Interviewer: How does a nanobody grip a surface where exposed aromatic rings sit among lysines and arginines? That is the problem posed by this site on an ASCH domain-containing protein from Rhodobacterales.

Target sequence: MATLHLPLKGVYFDQIKSGEKVEEYRLATPFWVKRIEGREYDGIELAKGYPPKGDTSRRITRQWRGYRKTTITHPHFGPDPVEVYAIRVNP

Starting nanobody: QVQLQESGGGLVQPGGSLRLSCAASGSTFFIALMGWYRQAPGKQRELVAAIARDGDTLYADSVKGRFTISRDNAKNTVYLQMNSLKPEDTAVYYCTAESFSELRLYWGQGTQVTVSS

Designer: It has to cover greasy patches without stranding the charges beside them. Every structure and outcome here is computed, not measured. Numbering runs sequentially along each chain, not by an antibody scheme. Mutations are always in the binder, and the parent sequence is the best design so far.

Interviewer: The first candidate is D56T/L58A/L105Y. In CDR2, D56 forms a salt bridge with target R35 and L58 lies against target P30, F31 and K34; in CDR3, L105 meets target F77. What is the net effect on binding?

Designer: A large predicted loss. Y105 shifts to target L27 and T29, while T56 and A58 only graze the target. Giving up a charge pair and hydrophobic cover together probably explains it.

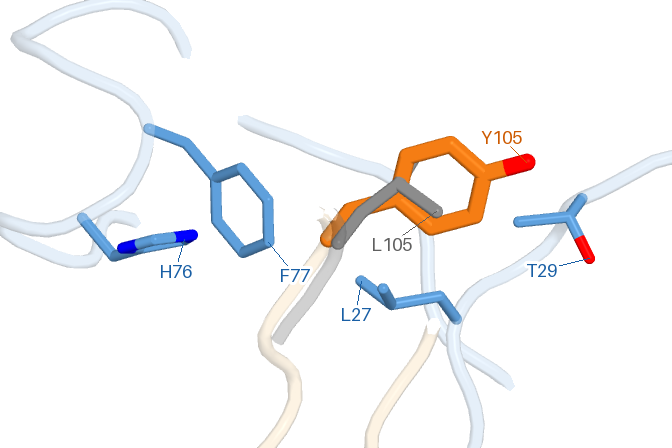
L105Y near target L27, T29, H76 and F77, with the old side chain gray, the new one orange and target residues blue. In every panel, a dashed line is a polar contact in that particular model; only those that persist from model to model count as bonds in the text.

Interviewer: Next is A32P/L33A/D56S. In CDR1, A32 brushes target Y50 and L33 rests on target F31; D56 pairs with target R35. Is binding lost?

Designer: Yes, predicted binding declines. P32 adds little, A33 loses its contact, and S56 offers target R35 only a hydrogen bond. The shorter, uncharged replacements likely hold this patch less well.

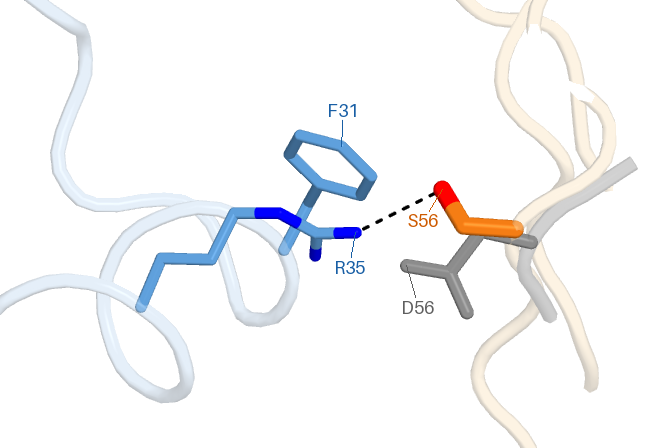
D56S beside target F31 and R35.

Interviewer: Take R53G/D56F/E98G/F100T. R53 leans on target Y50, D56 pairs with target R35, E98 skims target L27, T29 and W32, and F100 nestles among target P7, R26, F31 and W32. Stronger or weaker than the parent sequence?

Designer: Much weaker, by prediction, with no reliable placement on the target. Several contacts are removed at once, so no single mutation can be blamed.

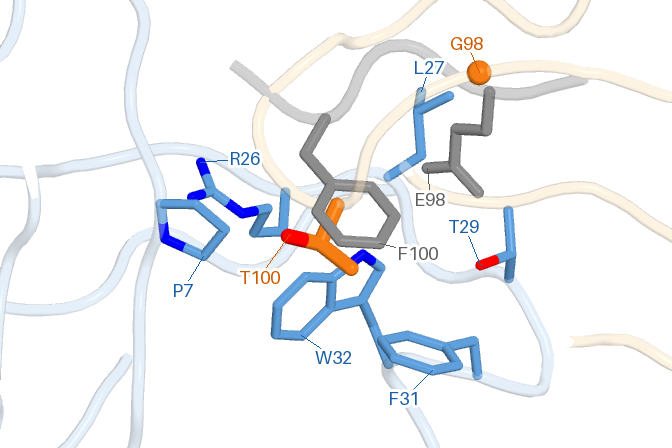
F100T and E98G laid onto the parent's pose, near target P7, R26, F31 and W32.

Interviewer: L103 sits against target Y25, R26, L27 and H74, and R104 hydrogen-bonds to target H76. How does L103S/R104K look?

Designer: Poor; predicted binding deteriorates sharply, and no convincing complex emerges. Serine is probably too small and polar to stand in for leucine, though the lysine may contribute.

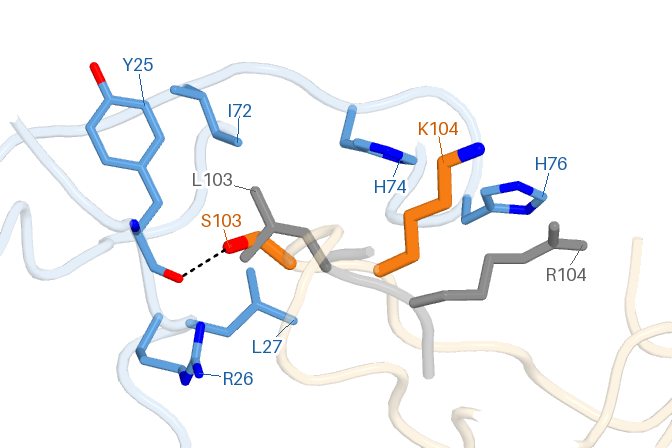
L103S and R104K near target Y25, R26, L27, H74 and H76.

Interviewer: E98 makes only light contact, while S101 touches target L8 and Y12 and hydrogen-bonds to the backbone of target K9. Does E98I/S101V strengthen binding?

Designer: No, it is predicted to be far weaker, and the pose is uncertain. Valine cannot make a side-chain hydrogen bond, and both mutations put hydrocarbon where polar groups may be needed.

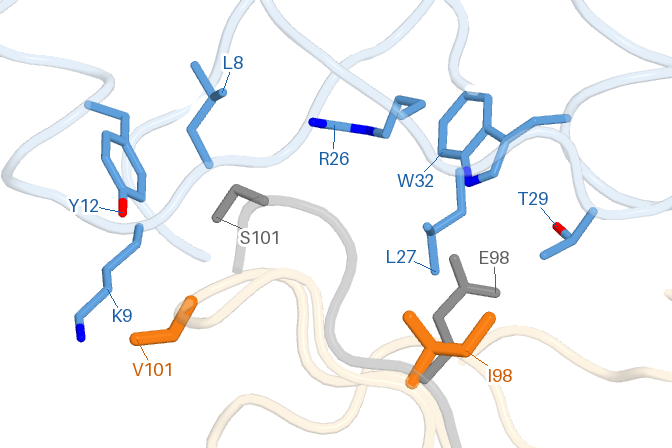
S101V and E98I laid onto the parent's pose, near target K9, Y12, T29 and W32.

Interviewer: R53K/L103Y alters the arginine on target Y50 and the leucine against target Y25, R26, L27 and H74. What is the net effect?

Designer: A net loss in modelled binding. K53 keeps its contact. Y103 reaches target Y12, Y25 and F77 and hydrogen-bonds to target E24, but binder S101 loses its hydrogen bond. The bigger ring may displace its own loop.

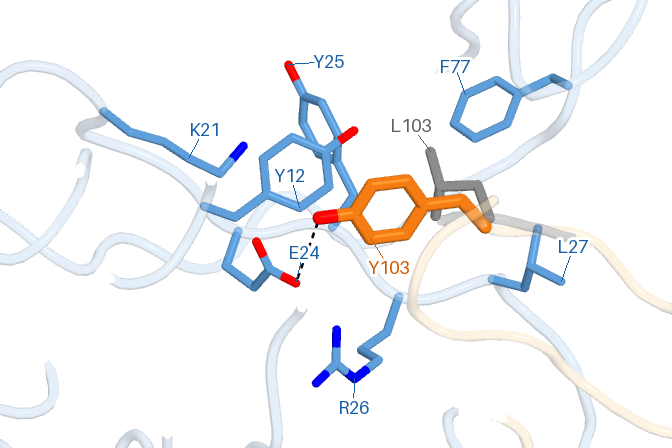
L103Y among target Y12, E24, Y25, L27 and F77.

Interviewer: S101Y/R104L replaces the hydrogen-bond partners of target K9 and H76. Is binding lost?

Designer: Yes, it drops in the prediction. Both new side chains still touch those residues, but neither hydrogen bond survives. Added bulk seems a poor substitute.

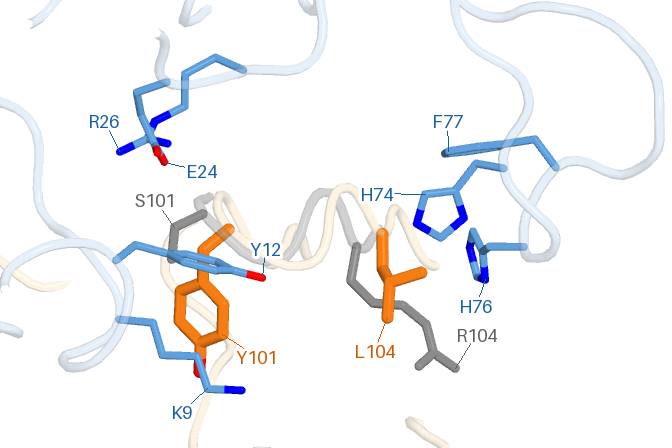
S101Y and R104L near target K9, Y12 and H76.

Interviewer: Consider A32E/L33I/R53Y. A32 hardly reaches target Y50, L33 rests on target F31, and R53 leans on target Y50. A stronger binder or a weaker one?

Designer: A stronger one, as predicted, and it becomes the parent sequence. E32 meets target P7 and forms a salt bridge with target R26, I33 spans target F31 and W32, and Y53 stays on target Y50. Binder D54 also pairs with target R35, although binder F100 loses several contacts. Better charge matching plausibly helps, but the three mutations share the credit.

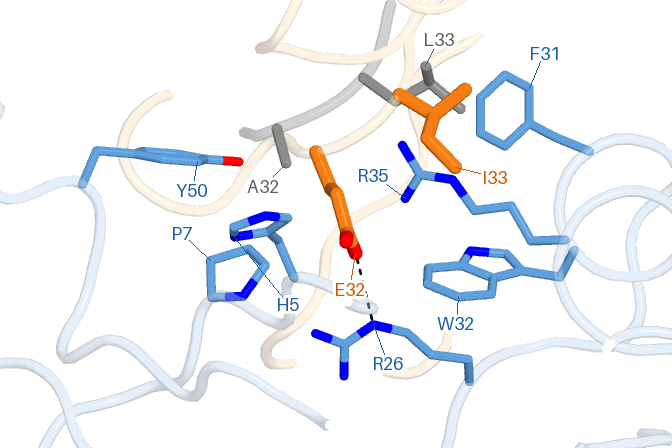
A32E and L33I near target P7, R26, F31 and W32.

Interviewer: E32 now pairs with target R26, and D56 with target K34 and R35. How does E32I/D56W look?

Designer: Poor, with a steep fall in expected binding. I32 touches target P7 and W32, and W56 covers target F31, K34 and R35, but their salt bridges are gone. Hydrophobic contact apparently cannot replace them.

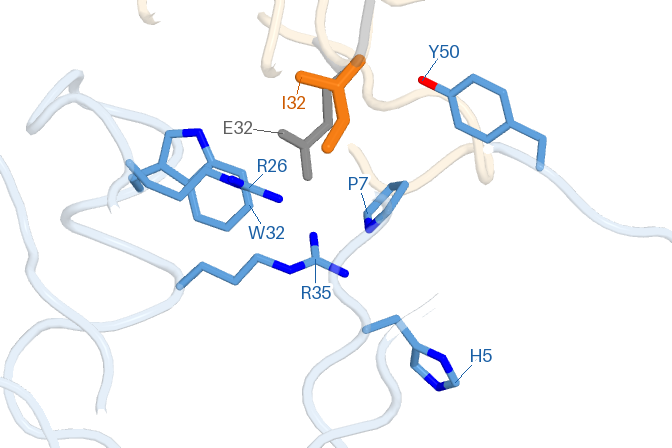
E32I near target P7, R26 and W32.

Interviewer: A50 grazes target F31, A52 sits against it, and L58 touches target P30, F31 and K34. Does A50I/A52Y/L58V strengthen binding?

Designer: No, computed binding gets much weaker, with no dependable pose. Enlarging both alanines may crowd the space around target F31.

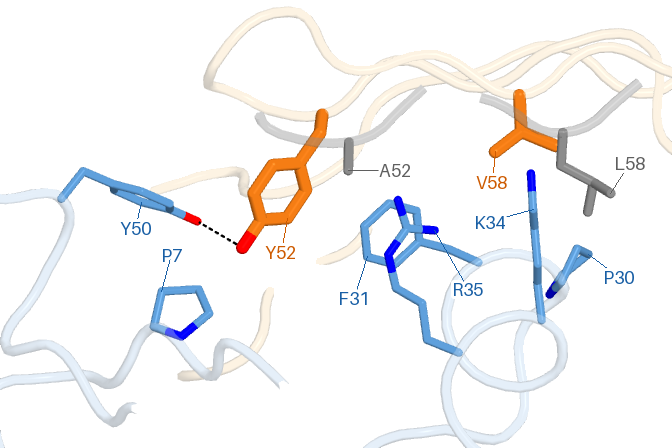
A52Y and L58V near target P30, F31 and K34.

Interviewer: In CDR1, F29 contacts target G49 and F30 contacts target K9. What is the net effect of F29S/F30H?

Designer: A predicted net gain, so this is the new parent sequence. S29 just brushes target Y50, H30 has no lasting contact, and binder F100 now lies against target K9. The loops may settle better without those rings, but the contacts do not clearly explain the gain.

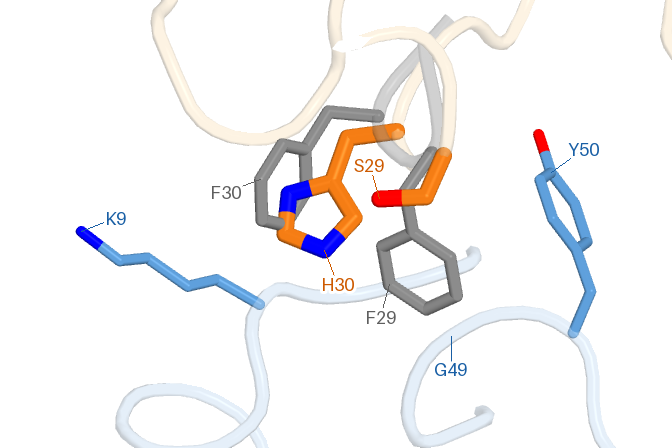
F29S and F30H near target K9, G49 and Y50.

Interviewer: Now I33V/E98Y/S101R. I33 covers target F31 and W32, E98 hydrogen-bonds to target T29, and S101 touches target K9. Is binding lost?

Designer: Yes, heavily, in the model. Y98 gains contacts with target R26, L27 and W32, but V33 no longer reaches that tryptophan, and R101 puts a positive charge beside target K9. Repulsion is a likely contributor.

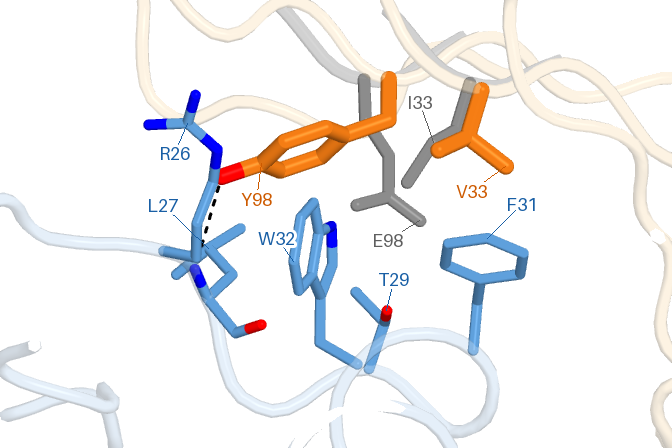
E98Y and I33V near target R26, L27, T29, F31 and W32.

Interviewer: S99 has no consistent target contact, and S101 touches target K9. Is S99V/S101D stronger or weaker?

Designer: Neither; it is predicted to bind about equally, so the parent sequence stays. V99 remains out of contact. D101 hydrogen-bonds to the backbone of target K9 and pairs with target R26, but also approaches the negative target E24, which may offset those gains.

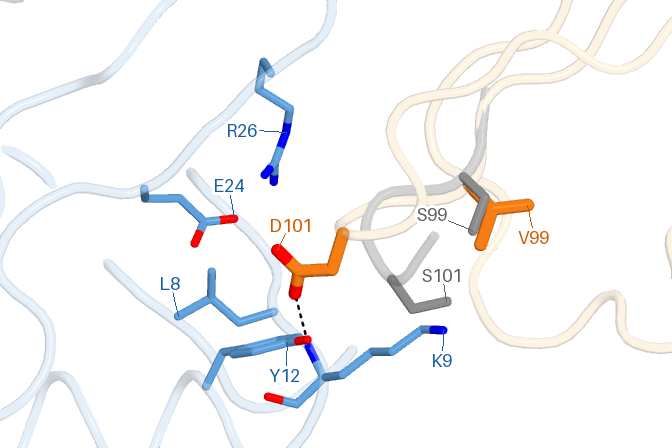
S101D and S99V near target K9, Y12, E24 and R26.

Interviewer: A52 sits against target F31, Y53 against target Y50, and R104 skims target L27, H76 and F77. How does A52Y/Y53F/R104N look?

Designer: Poor; modelled binding deteriorates. Y52 reaches target H5, F31, W32 and R35, F53 adds target P7, and N104 meets target H76. Yet binder D56, T57 and L58 each lose a contact, suggesting that the tyrosine pushes CDR2 out of position.

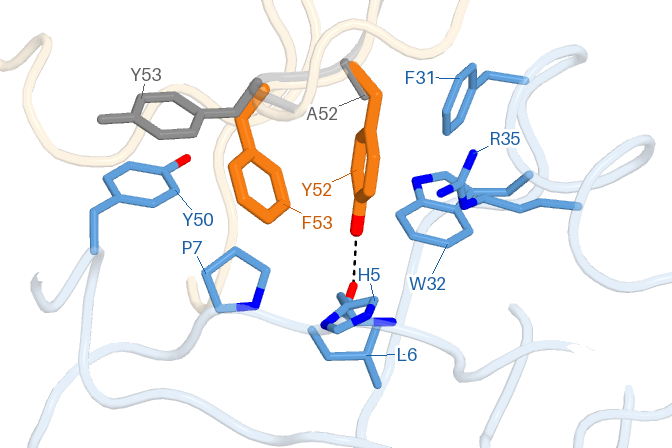
A52Y and Y53F near target H5, P7, F31, W32, R35 and Y50.

Interviewer: Then A52Y/E102R/L103A. A52 touches target F31, E102 has no regular partner, and L103 lies against target Y25, R26, L27 and V84. Does it strengthen binding?

Designer: No, expected binding is far weaker, and no trustworthy pose appears. Crowding at 52, another positive charge and the missing leucine could each contribute.

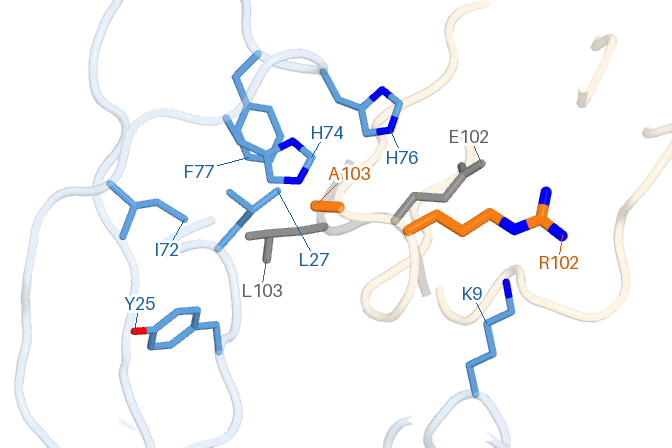
L103A and E102R near target K9, Y25, L27 and F77.

Interviewer: In I51L/A52G/S99V/S101D, I51 and S99 start without stable contacts, A52 touches target F31, and S101 touches target K9. What is the net effect?

Designer: A net gain in predicted binding, and it becomes the parent sequence. L51 and G52 only graze target F31. D101 again engages target R26 and the K9 backbone, and binder E102 pairs with target K9. Since S99V/S101D alone is neutral, I51L/A52G appears to tip the balance, perhaps by letting CDR2 reseat; the contacts leave the mechanism unclear.

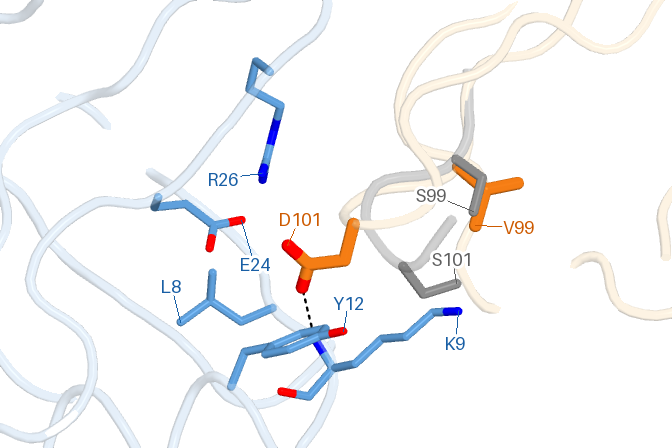
S101D and S99V beside target L8, K9, Y12, E24 and R26.

Interviewer: Y53 lies on target Y50, while D101 engages target K9, Y12 and R26. With Y53R/D101A, is binding lost?

Designer: Yes, the predicted decline is large. R53 still meets target Y50, but A101 merely touches target K9, and binder E32 also loses its salt bridge to target R26. The polar network around that arginine seems to unravel, though either mutation could be involved.

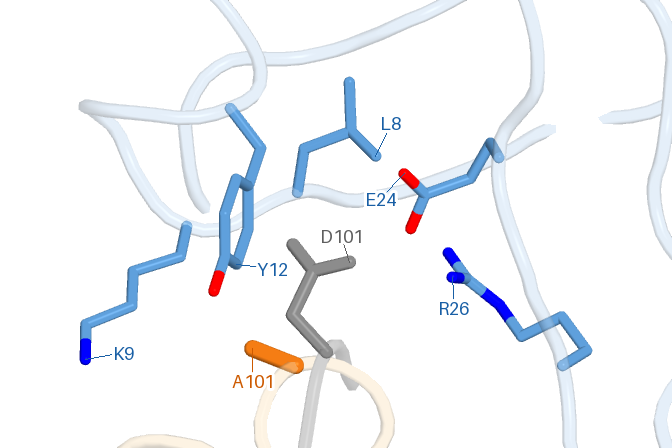
D101A near target K9, Y12, E24 and R26.

Interviewer: Which design is best overall?

Designer: The one combining A32E/L33I/R53Y, F29S/F30H and I51L/A52G/S99V/S101D. It has a confidently modelled interface and is predicted to bind far better than the start.

Final sequence: QVQLQESGGGLVQPGGSLRLSCAASGSTSHIEIMGWYRQAPGKQRELVAALGYDGDTLYADSVKGRFTISRDNAKNTVYLQMNSLKPEDTAVYYCTAEVFDELRLYWGQGTQVTVSS

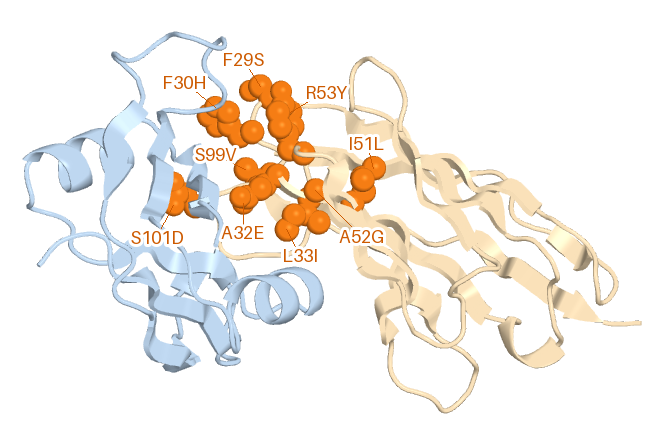
The final complex, with the target pale blue, the binder pale orange and side chains that differ from the start as orange spheres.

Interviewer: What does this target want from a binder?

Designer: The predictions favor acids facing its positive charges: binder E32 and D101 at target R26, binder D54 and D56 at target R35, and binder E102 at target K9. Between them, they favor well-fitted hydrophobic side chains: binder I33 over target F31 and W32, binder L47 and L58 at target P30, and binder L103 against target Y25, R26, F77 and V84. Rings suit binder positions 53 and 100, both meeting target Y50. Binder E98 adds a hydrogen bond to target T29.

The predictions also favor keeping binder position 52 tiny and 101 small and polar. They argue against stripping the acid from 32 or 56, shrinking or enlarging L103, and placing positive charge beside target K9. Because the mutations come in groups, these preferences are inferences, but they suggest that extra contact area seldom repays a lost salt bridge or hydrogen bond here.